The target is a methyltransferase from Pseudomonadota: MPSVEPAGTALFLKRWLRRPFATGAVVPSGRPLAEAMAATTRAAIDGRPGHVIELGAGTGGVTKALLAAGIAADRLILVERDPEFATFLRRHFNGPRILEGDAARLPRLLADHGIAPIAAVVSSLPLLSLPTDVVNGIVAGAFEALPRGAALVQFTYGPKPPIPRALRERLHLDGAHGKRIWRNVPPAVVWTFTRPAA

The starting binder is a nanobody, numbered sequentially along its chain: QLQLVETGGGLVKPGGSLRLSCVVSGFTLSKVWMAWVRQAPGKELEWVSSIFTGDGDSYYEDSVKGRFTISTDNAKNTLYLQMSSLKPEDTAVYYCARSHEGSVGGLYWGQGTQVTVSS

Modelled complex:
């Protein structure tokens, strides 16, 4: 059995126990993916001013990787809907601002806090598992907040883009992806989506 | 309470076949990524195959491609791994696992089932 991360794993299990999940073993296996997400984000924001918005930060696996990749903490804003995850993030990270809010209402959330400009959005949300109207709101909201050419960075475990084709066409998104990260268990791919500059 | 229970392992000769089953409880097999992973004696954990239960989209590690088939019966909350043309290198404990796309670092495991491929 792979090694177990104690603190993040415990909170992750507690959150999932509110949904009727068993107490089976949980083995964190996402470090290569978190590092790839962070490296992709770091490259995407090169030369861009503004904040990096992380959606669905959870227990902070990607958050930690973003900080380790050199993204300044005061530039990083974590949007987390779950109050328990938000509390965990506040206790474990010093510097990033944590906003309790709905990713589907991101432009309103950012406006209410005077947050602009936005250099990138990084998402760990399970877009393929969420209802269509929720995915539409999250993705459309992210691109409303992002300048043209700025990226939404999102991963998927599968071979297809994590944003449905109809939505990508409706919003005129360009998508690109990195190599599959075979050392992650399971393997995953990091995608970057942009609206092209006019 | 999430539970993943693997069965169907055993001793088989090279070239033989086995079908592994994983019965899940505490969630339904609907729009989730599921996987089979394995660990051979003295080796690191190795990914075998994954499937998205929403549409059946699946993929495989290169060494098992064409020999193993992952599938689900969502009505029975059961994930399967049909293994054929088994080789001694396939000897391992096989685990059914649930991936969570929105939470990097979370993977739920079963207790595993032993597969031994030997003359």
């Amino acid at each position: 059995m792979p090694s177990v991360e104690p603190a993040g794993t415990a909170l992750f299990l507690k959150r999932w126990l509110r949904r009727p999940f068993a107490t089976g073993a949980v083995v964190p296996s996402g470090r290569p993916l978190a590092e790839a997400m962070a490296a992709t984000t770091r490259a995407a924001i090169d030369g861009r001013p503004g904040h990096v918005i992380e959606l669905g930060a959870g227990t902070g696996g990607v958050t930690k990787a973003l900080l380790a990749a050199g993204i300044a903490a005061d530039r990083l804003i974590l949007v987390e809907r779950d109050p328990e995850f938000a509390t965990f993030l506040r206790r474990h990270f010093n510097g990033p601002r944590i906003l309790e809010g709905d990713a589907a209402r991101l432009p309103r959330l950012l406006a209410d806090h005077g947050i602009a400009p936005i250099a990138a959005v990084v998402s760990s949300l399970p877009l393929l598992s969420l209802p269509t109207d929720v995915v539409n709101g999250i993705v459309a909201g992210a691109f409303e907040a992002l300048p043209r050419g700025a990226a939404l960075v999102q991963f998927t475990y599968g071979p297809k883009p994590p944003i449905p084709r109809a939505l990508r066409e409706r919003l005129h998104l360009d998508g690109a992806h990195g190599k599959r990260i075979w050392r992650n268990v399971p393997p995953a791919v990091v995608w970057t989506f942009t609206r092209p500059a006019a | 309470q999430l539970q993943l229970v693997e069965t169907g392992g055993g001793l088989v000769k090279p070239g033989g076949s086995l079908r592994l089953s994983c019965v899940v409880s505490g969630f339904t097999l609907s729009k989730v990524w599921m996987a089979w992973v394995r660990q051979a004696p003295g080796k690191e954990l190795e990914w075998v195959s994954s499937i998205f239960t929403g549409d059946g989209d699946s993929y495989y590690e290169d060494s098992v491609k064409g020999r193993f088939t992952i599938s689900t019966d969502n009505a029975k909350n059961t994930l399967y791994l049909q293994m054929s043309s088994l080789k001694p290198e396939d000897t391992a404990v096989y685990y059914c696992a649930r991936s969570h796309e929105g939470s990097v670092g979370g993977l739920y495991w079963g207790q595993g089932t032993q597969v031994t491929v030997s003359s």

All structures and binding outcomes here are computational predictions, and none has been measured.

Problem: Do S103V and G106M, both in the binder's CDR3, confer improved recognition of the target?

Solution: Yes, predicted recognition improves. V103 keeps the serine's contact with target F12 and adds T59. G106 only grazes target F12, whereas M106 lies against F12, W16 and V27. Added nonpolar contact may explain the gain, but the pose shifts and this trial cannot separate the changes. Both enter the parent sequence, the best design so far.

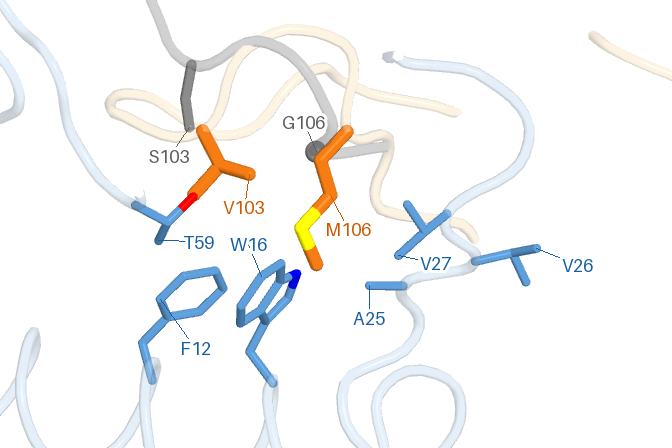
S103V and G106M near target F12, W16, V27 and T59, with old side chains gray, new ones orange and target residues blue. Each close-up shows one of several predicted models, with close polar atoms joined by dashes; the text counts only contacts that most of the models share.

Problem: Does G102S in CDR3 strengthen or weaken the complex?

Solution: It weakens the modelled complex. The glycine's backbone hydrogen bond to target T59 disappears, and the serine merely brushes target A57 and G58 in a shifted pose. That bond may need a backbone shape that glycine adopts more easily. The parent sequence keeps G102.

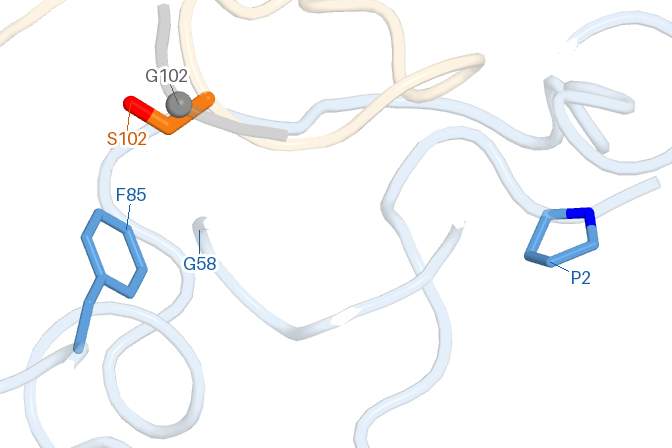
G102S with target P2, G58 and F85.

Problem: Do D57Y in CDR2 and H100Y in CDR3 help or harm binding?

Solution: Neither, really, according to the prediction. Y57 meets target P159 as the aspartate does, and Y100 adds target T9 to the histidine's contact with F12. The pose shifts, and gains and losses elsewhere may cancel. Neither change is kept.

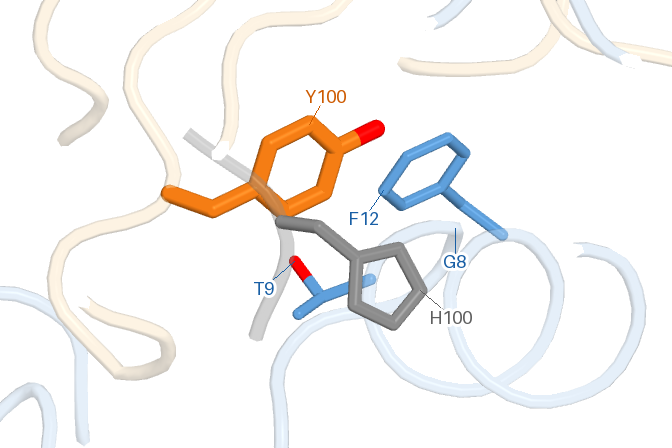
H100Y with target G8, T9 and F12.

Problem: Is binding impaired by S50N in CDR2 and G105S in CDR3?

Solution: Yes, predicted binding is severely impaired. Position 50 stays at the fringe, near target P186. G105 skims target S29, G30, Y157 and V185, while S105 settles against G30. The pose shifts, and binder Y59 loses its hydrogen bonds to the backbone of target Y157 and P187. Either larger residue might be displacing the binder, and both are discarded.

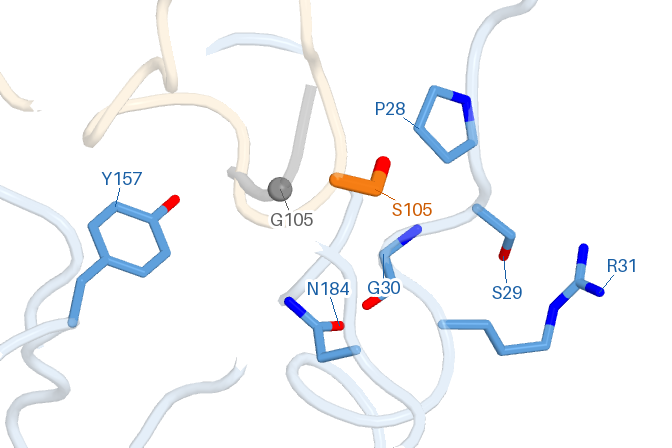
G105S with target S29, G30 and Y157.

Problem: Does S99P in CDR3 confer improved recognition of the target?

Solution: Yes, computed recognition improves. The serine contacts target Y157, and the proline reaches both Y157 and P186. Its compact ring plausibly suits these neighbouring rings and may steady the loop, although the shifted pose takes binder H100, V103 and Y108 off target F12. S99P joins the parent sequence.

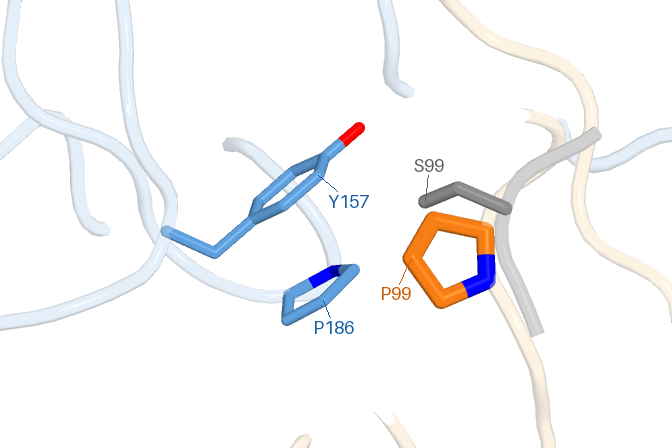
S99P with target Y157 and P186.

Problem: Does L107W in CDR3 strengthen or weaken the complex?

Solution: It is predicted to weaken it. The leucine rests against target V27 and V185, while the tryptophan meets Y157 and P186 instead. The valines seem better served by a smaller aliphatic side chain. L107 stays.

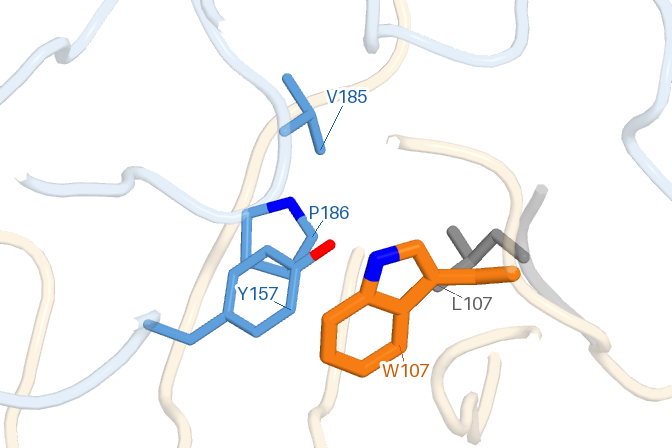
L107W with target Y157, V185 and P186, the old binder overlaid on the new pose.

Problem: Do P99L and Y108F, both in CDR3, help or harm binding?

Solution: They greatly harm predicted binding. L99 retains the proline's partners, target Y157 and P186, while position 108 moves from target P20 to F21. The contacts do not explain so large a loss, and neither change can be blamed alone. The parent sequence stands.

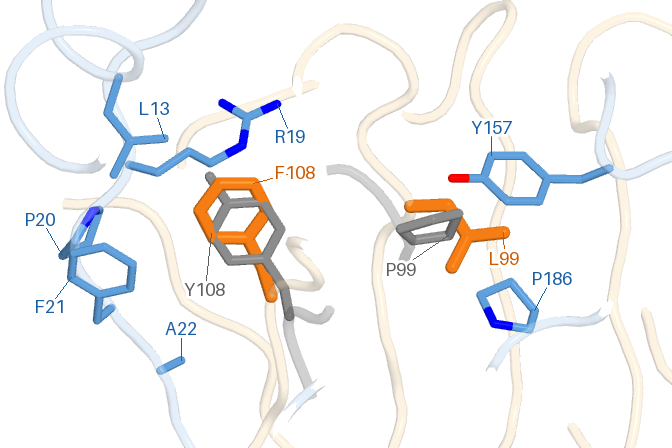
P99L and Y108F with target P20, F21, Y157 and P186.

Problem: Is binding impaired by F52N in CDR2 and V103G in CDR3?

Solution: Yes, modelled binding is impaired. N52 still meets target L128, but offers a polar amide in place of an aromatic ring. G103 gives up the valine's contacts with target T59 and F85 and only grazes G56 and G58. Either loss of nonpolar surface could matter, and both changes are dropped.

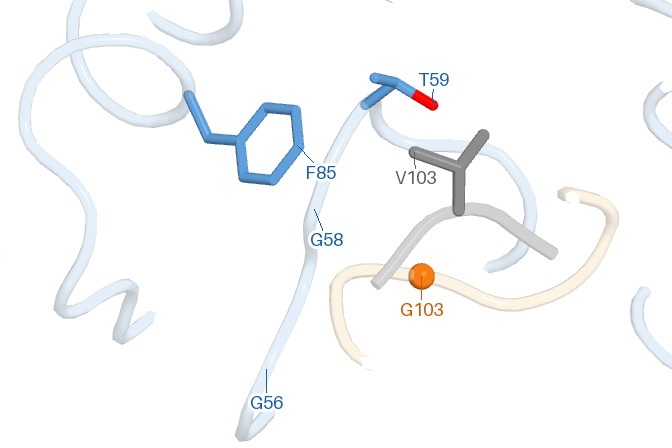
V103G with target G56, G58, T59 and F85.

Problem: Does Y59F in CDR2 confer improved recognition of the target?

Solution: No; predicted recognition is essentially unaffected. Removing the hydroxyl ends the hydrogen bonds to target R180 and the backbone of Y157 and P187, but the ring still lies against Y157, G158, P159 and R180. Those bonds apparently bring little net benefit, perhaps because water can replace them. The change is not kept.

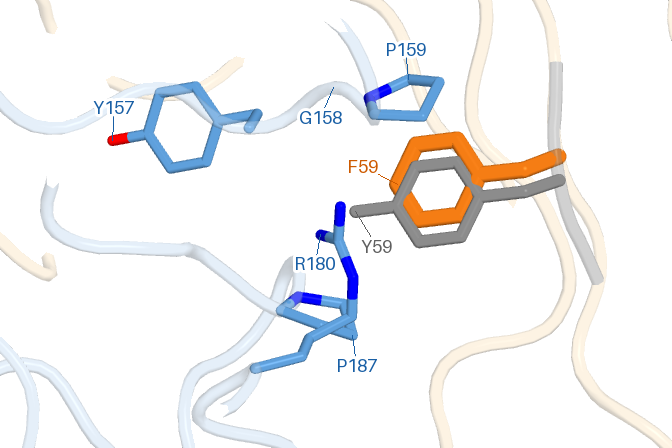
Y59F with target Y157, G158, P159, R180 and P187.

Problem: Does L107R in CDR3 strengthen or weaken the complex?

Solution: It sharply weakens the computed complex. As the pose shifts, position 107 trades target V27 and V185 for F12 and V26. The arginine gains a backbone hydrogen bond to V26 but brings its positive charge near target R15. Repulsion probably compounds the loss of the valine contacts. The parent sequence keeps L107.

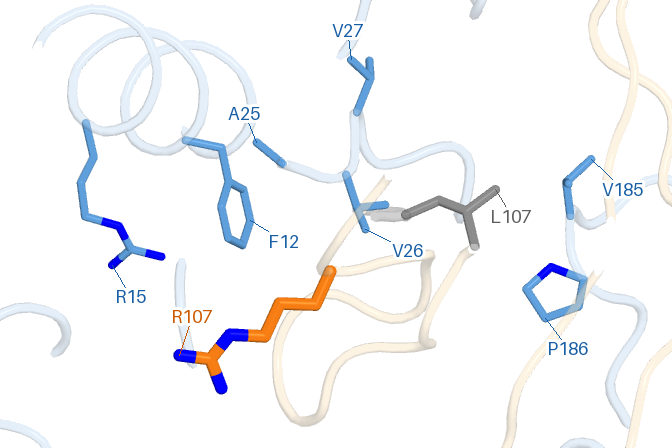
L107R with target F12, R15, V26, V27 and V185.

Problem: Does Y59M in CDR2 help or harm binding?

Solution: It helps predicted binding. The methionine keeps contact with target G158 and R180, but loses Y157, P159 and the tyrosine's hydrogen bonds, so the contacts alone do not explain the gain. Since phenylalanine makes little difference, a flexible chain may fit here more comfortably than a ring. Y59M joins the parent sequence.

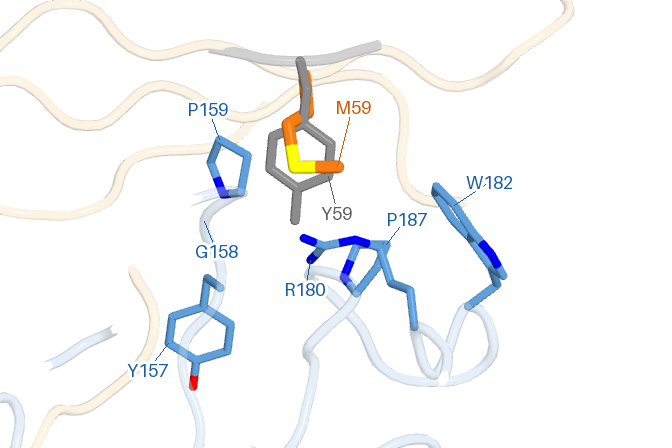
Y59M with target Y157, G158, P159 and R180.

Problem: Is binding impaired by M106G in CDR3?

Solution: No, it is predicted to be preserved. The methionine, which by now rests on target V26, gives way to a glycine that scarcely reaches it. Elsewhere, binder G102 gains a backbone hydrogen bond to target T59, and binder V104 loses target F155. This reversal suggests that S103V matters more than G106M, at least in the present pose. M106 stays.

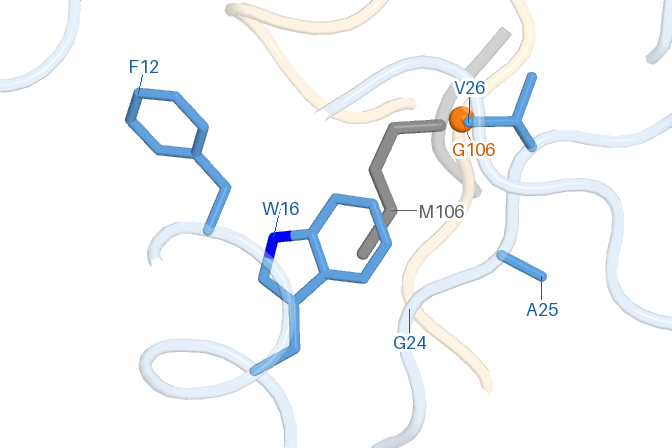
M106G with target F12, W16 and V26.

Problem: Does W33A in CDR1 confer improved recognition of the target?

Solution: No, modelled recognition becomes far worse. The tryptophan covers target Y157 and G158, whereas the alanine makes no lasting contact. A broad ring likely suits the backbone left exposed at the target's glycine, which a methyl group cannot reach. W33 is retained.

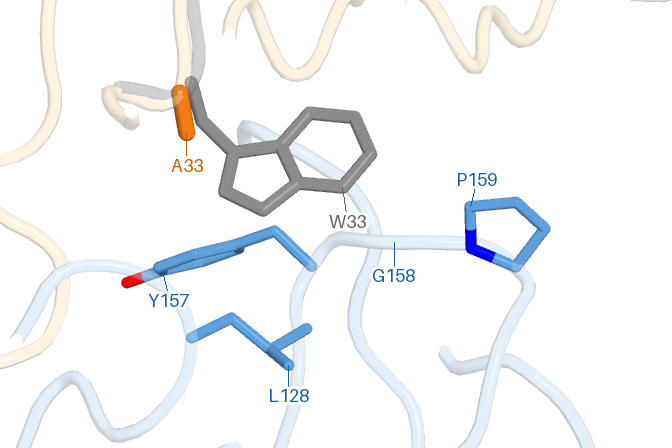
W33A with target L128, Y157, G158 and P159.

Problem: Does V103P in CDR3 strengthen or weaken the complex?

Solution: It greatly weakens the predicted complex. The valine sits against target T59 and F85, and the proline hardly reaches either. Proline may also restrict the backbone unfavourably next to binder G102. The change is discarded.

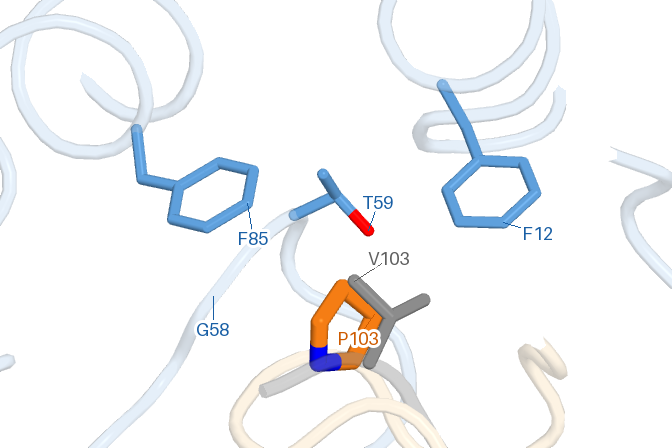
V103P with target F12, G58, T59 and F85.

Problem: Does V103P together with M106L, also in CDR3, help or harm binding?

Solution: The pair badly harms computed binding. Position 106 moves from target V26 to F12 and V27, but P103 again makes only faint contact with target T59 and F85. V103P alone causes a large loss, so it is the likely cause here, and M106L does not rescue it. Neither is kept.

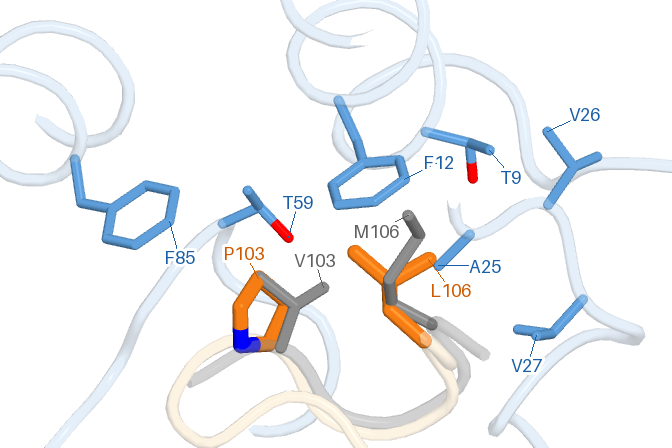
V103P and M106L with target F12, V26, V27, T59 and F85.

Problem: Is binding impaired by D57F in CDR2?

Solution: Yes, expected binding is impaired. The phenylalanine keeps contact with target P159 but loses the aspartate's salt bridge to K160, and binder K31 loses its hydrogen bond to the backbone of target L130. The missing charge pair may be responsible. The earlier trial containing D57Y shows no such cost, but its parent sequence has no salt bridge there to lose. D57 stays.

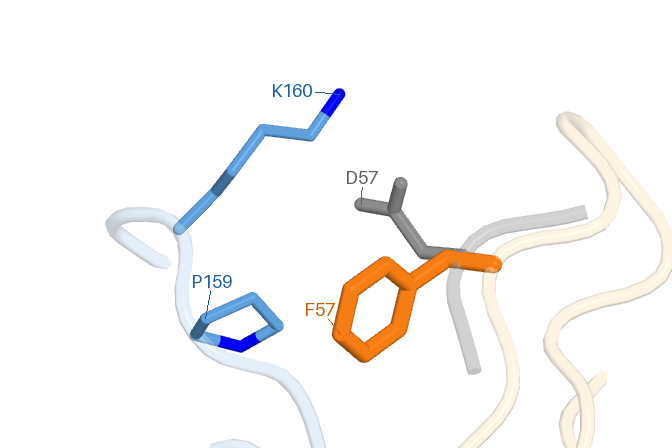
D57F with target P159 and K160.

The best design carries Y59M, S99P, S103V and G106M. Its interface is confidently modelled, and it is predicted to bind far better than the starting nanobody.

Its sequence is: QLQLVETGGGLVKPGGSLRLSCVVSGFTLSKVWMAWVRQAPGKELEWVSSIFTGDGDSMYEDSVKGRFTISTDNAKNTLYLQMSSLKPEDTAVYYCARPHEGVVGMLYWGQGTQVTVSS

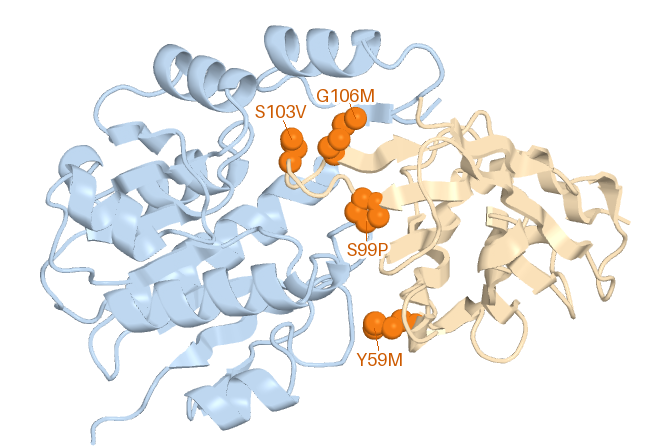
The whole final complex, with the target pale blue, the binder pale orange and the side chains that differ from the start as orange spheres.

Against this target, the predictions favor modestly sized nonpolar side chains in the binder's CDR3: proline at 99 against target Y157 and P186, valine at 103 against target T59 and F85, and leucine at 107 against target V27. Binder V104 meets target L33 and F155, though no trial tests it. Binder G105, L107 and W109 form backbone hydrogen bonds with target V27, A25 and T23, respectively, while binder position 106 accepts either methionine or glycine.

Along the target loop from Y157 to K160, they favor a broad aromatic ring at binder position 33, an aspartate at 57 to pair with the lysine, and methionine over an aromatic residue at 59, where the tyrosine's hydrogen bonds appear dispensable.

They disfavor trimming W33, replacing G102 with serine, putting proline at 103, and placing a bulky ring or positive charge at 107. The pairs S50N with G105S, P99L with Y108F, and F52N with V103G are also best avoided, although the share of each single change is unknown.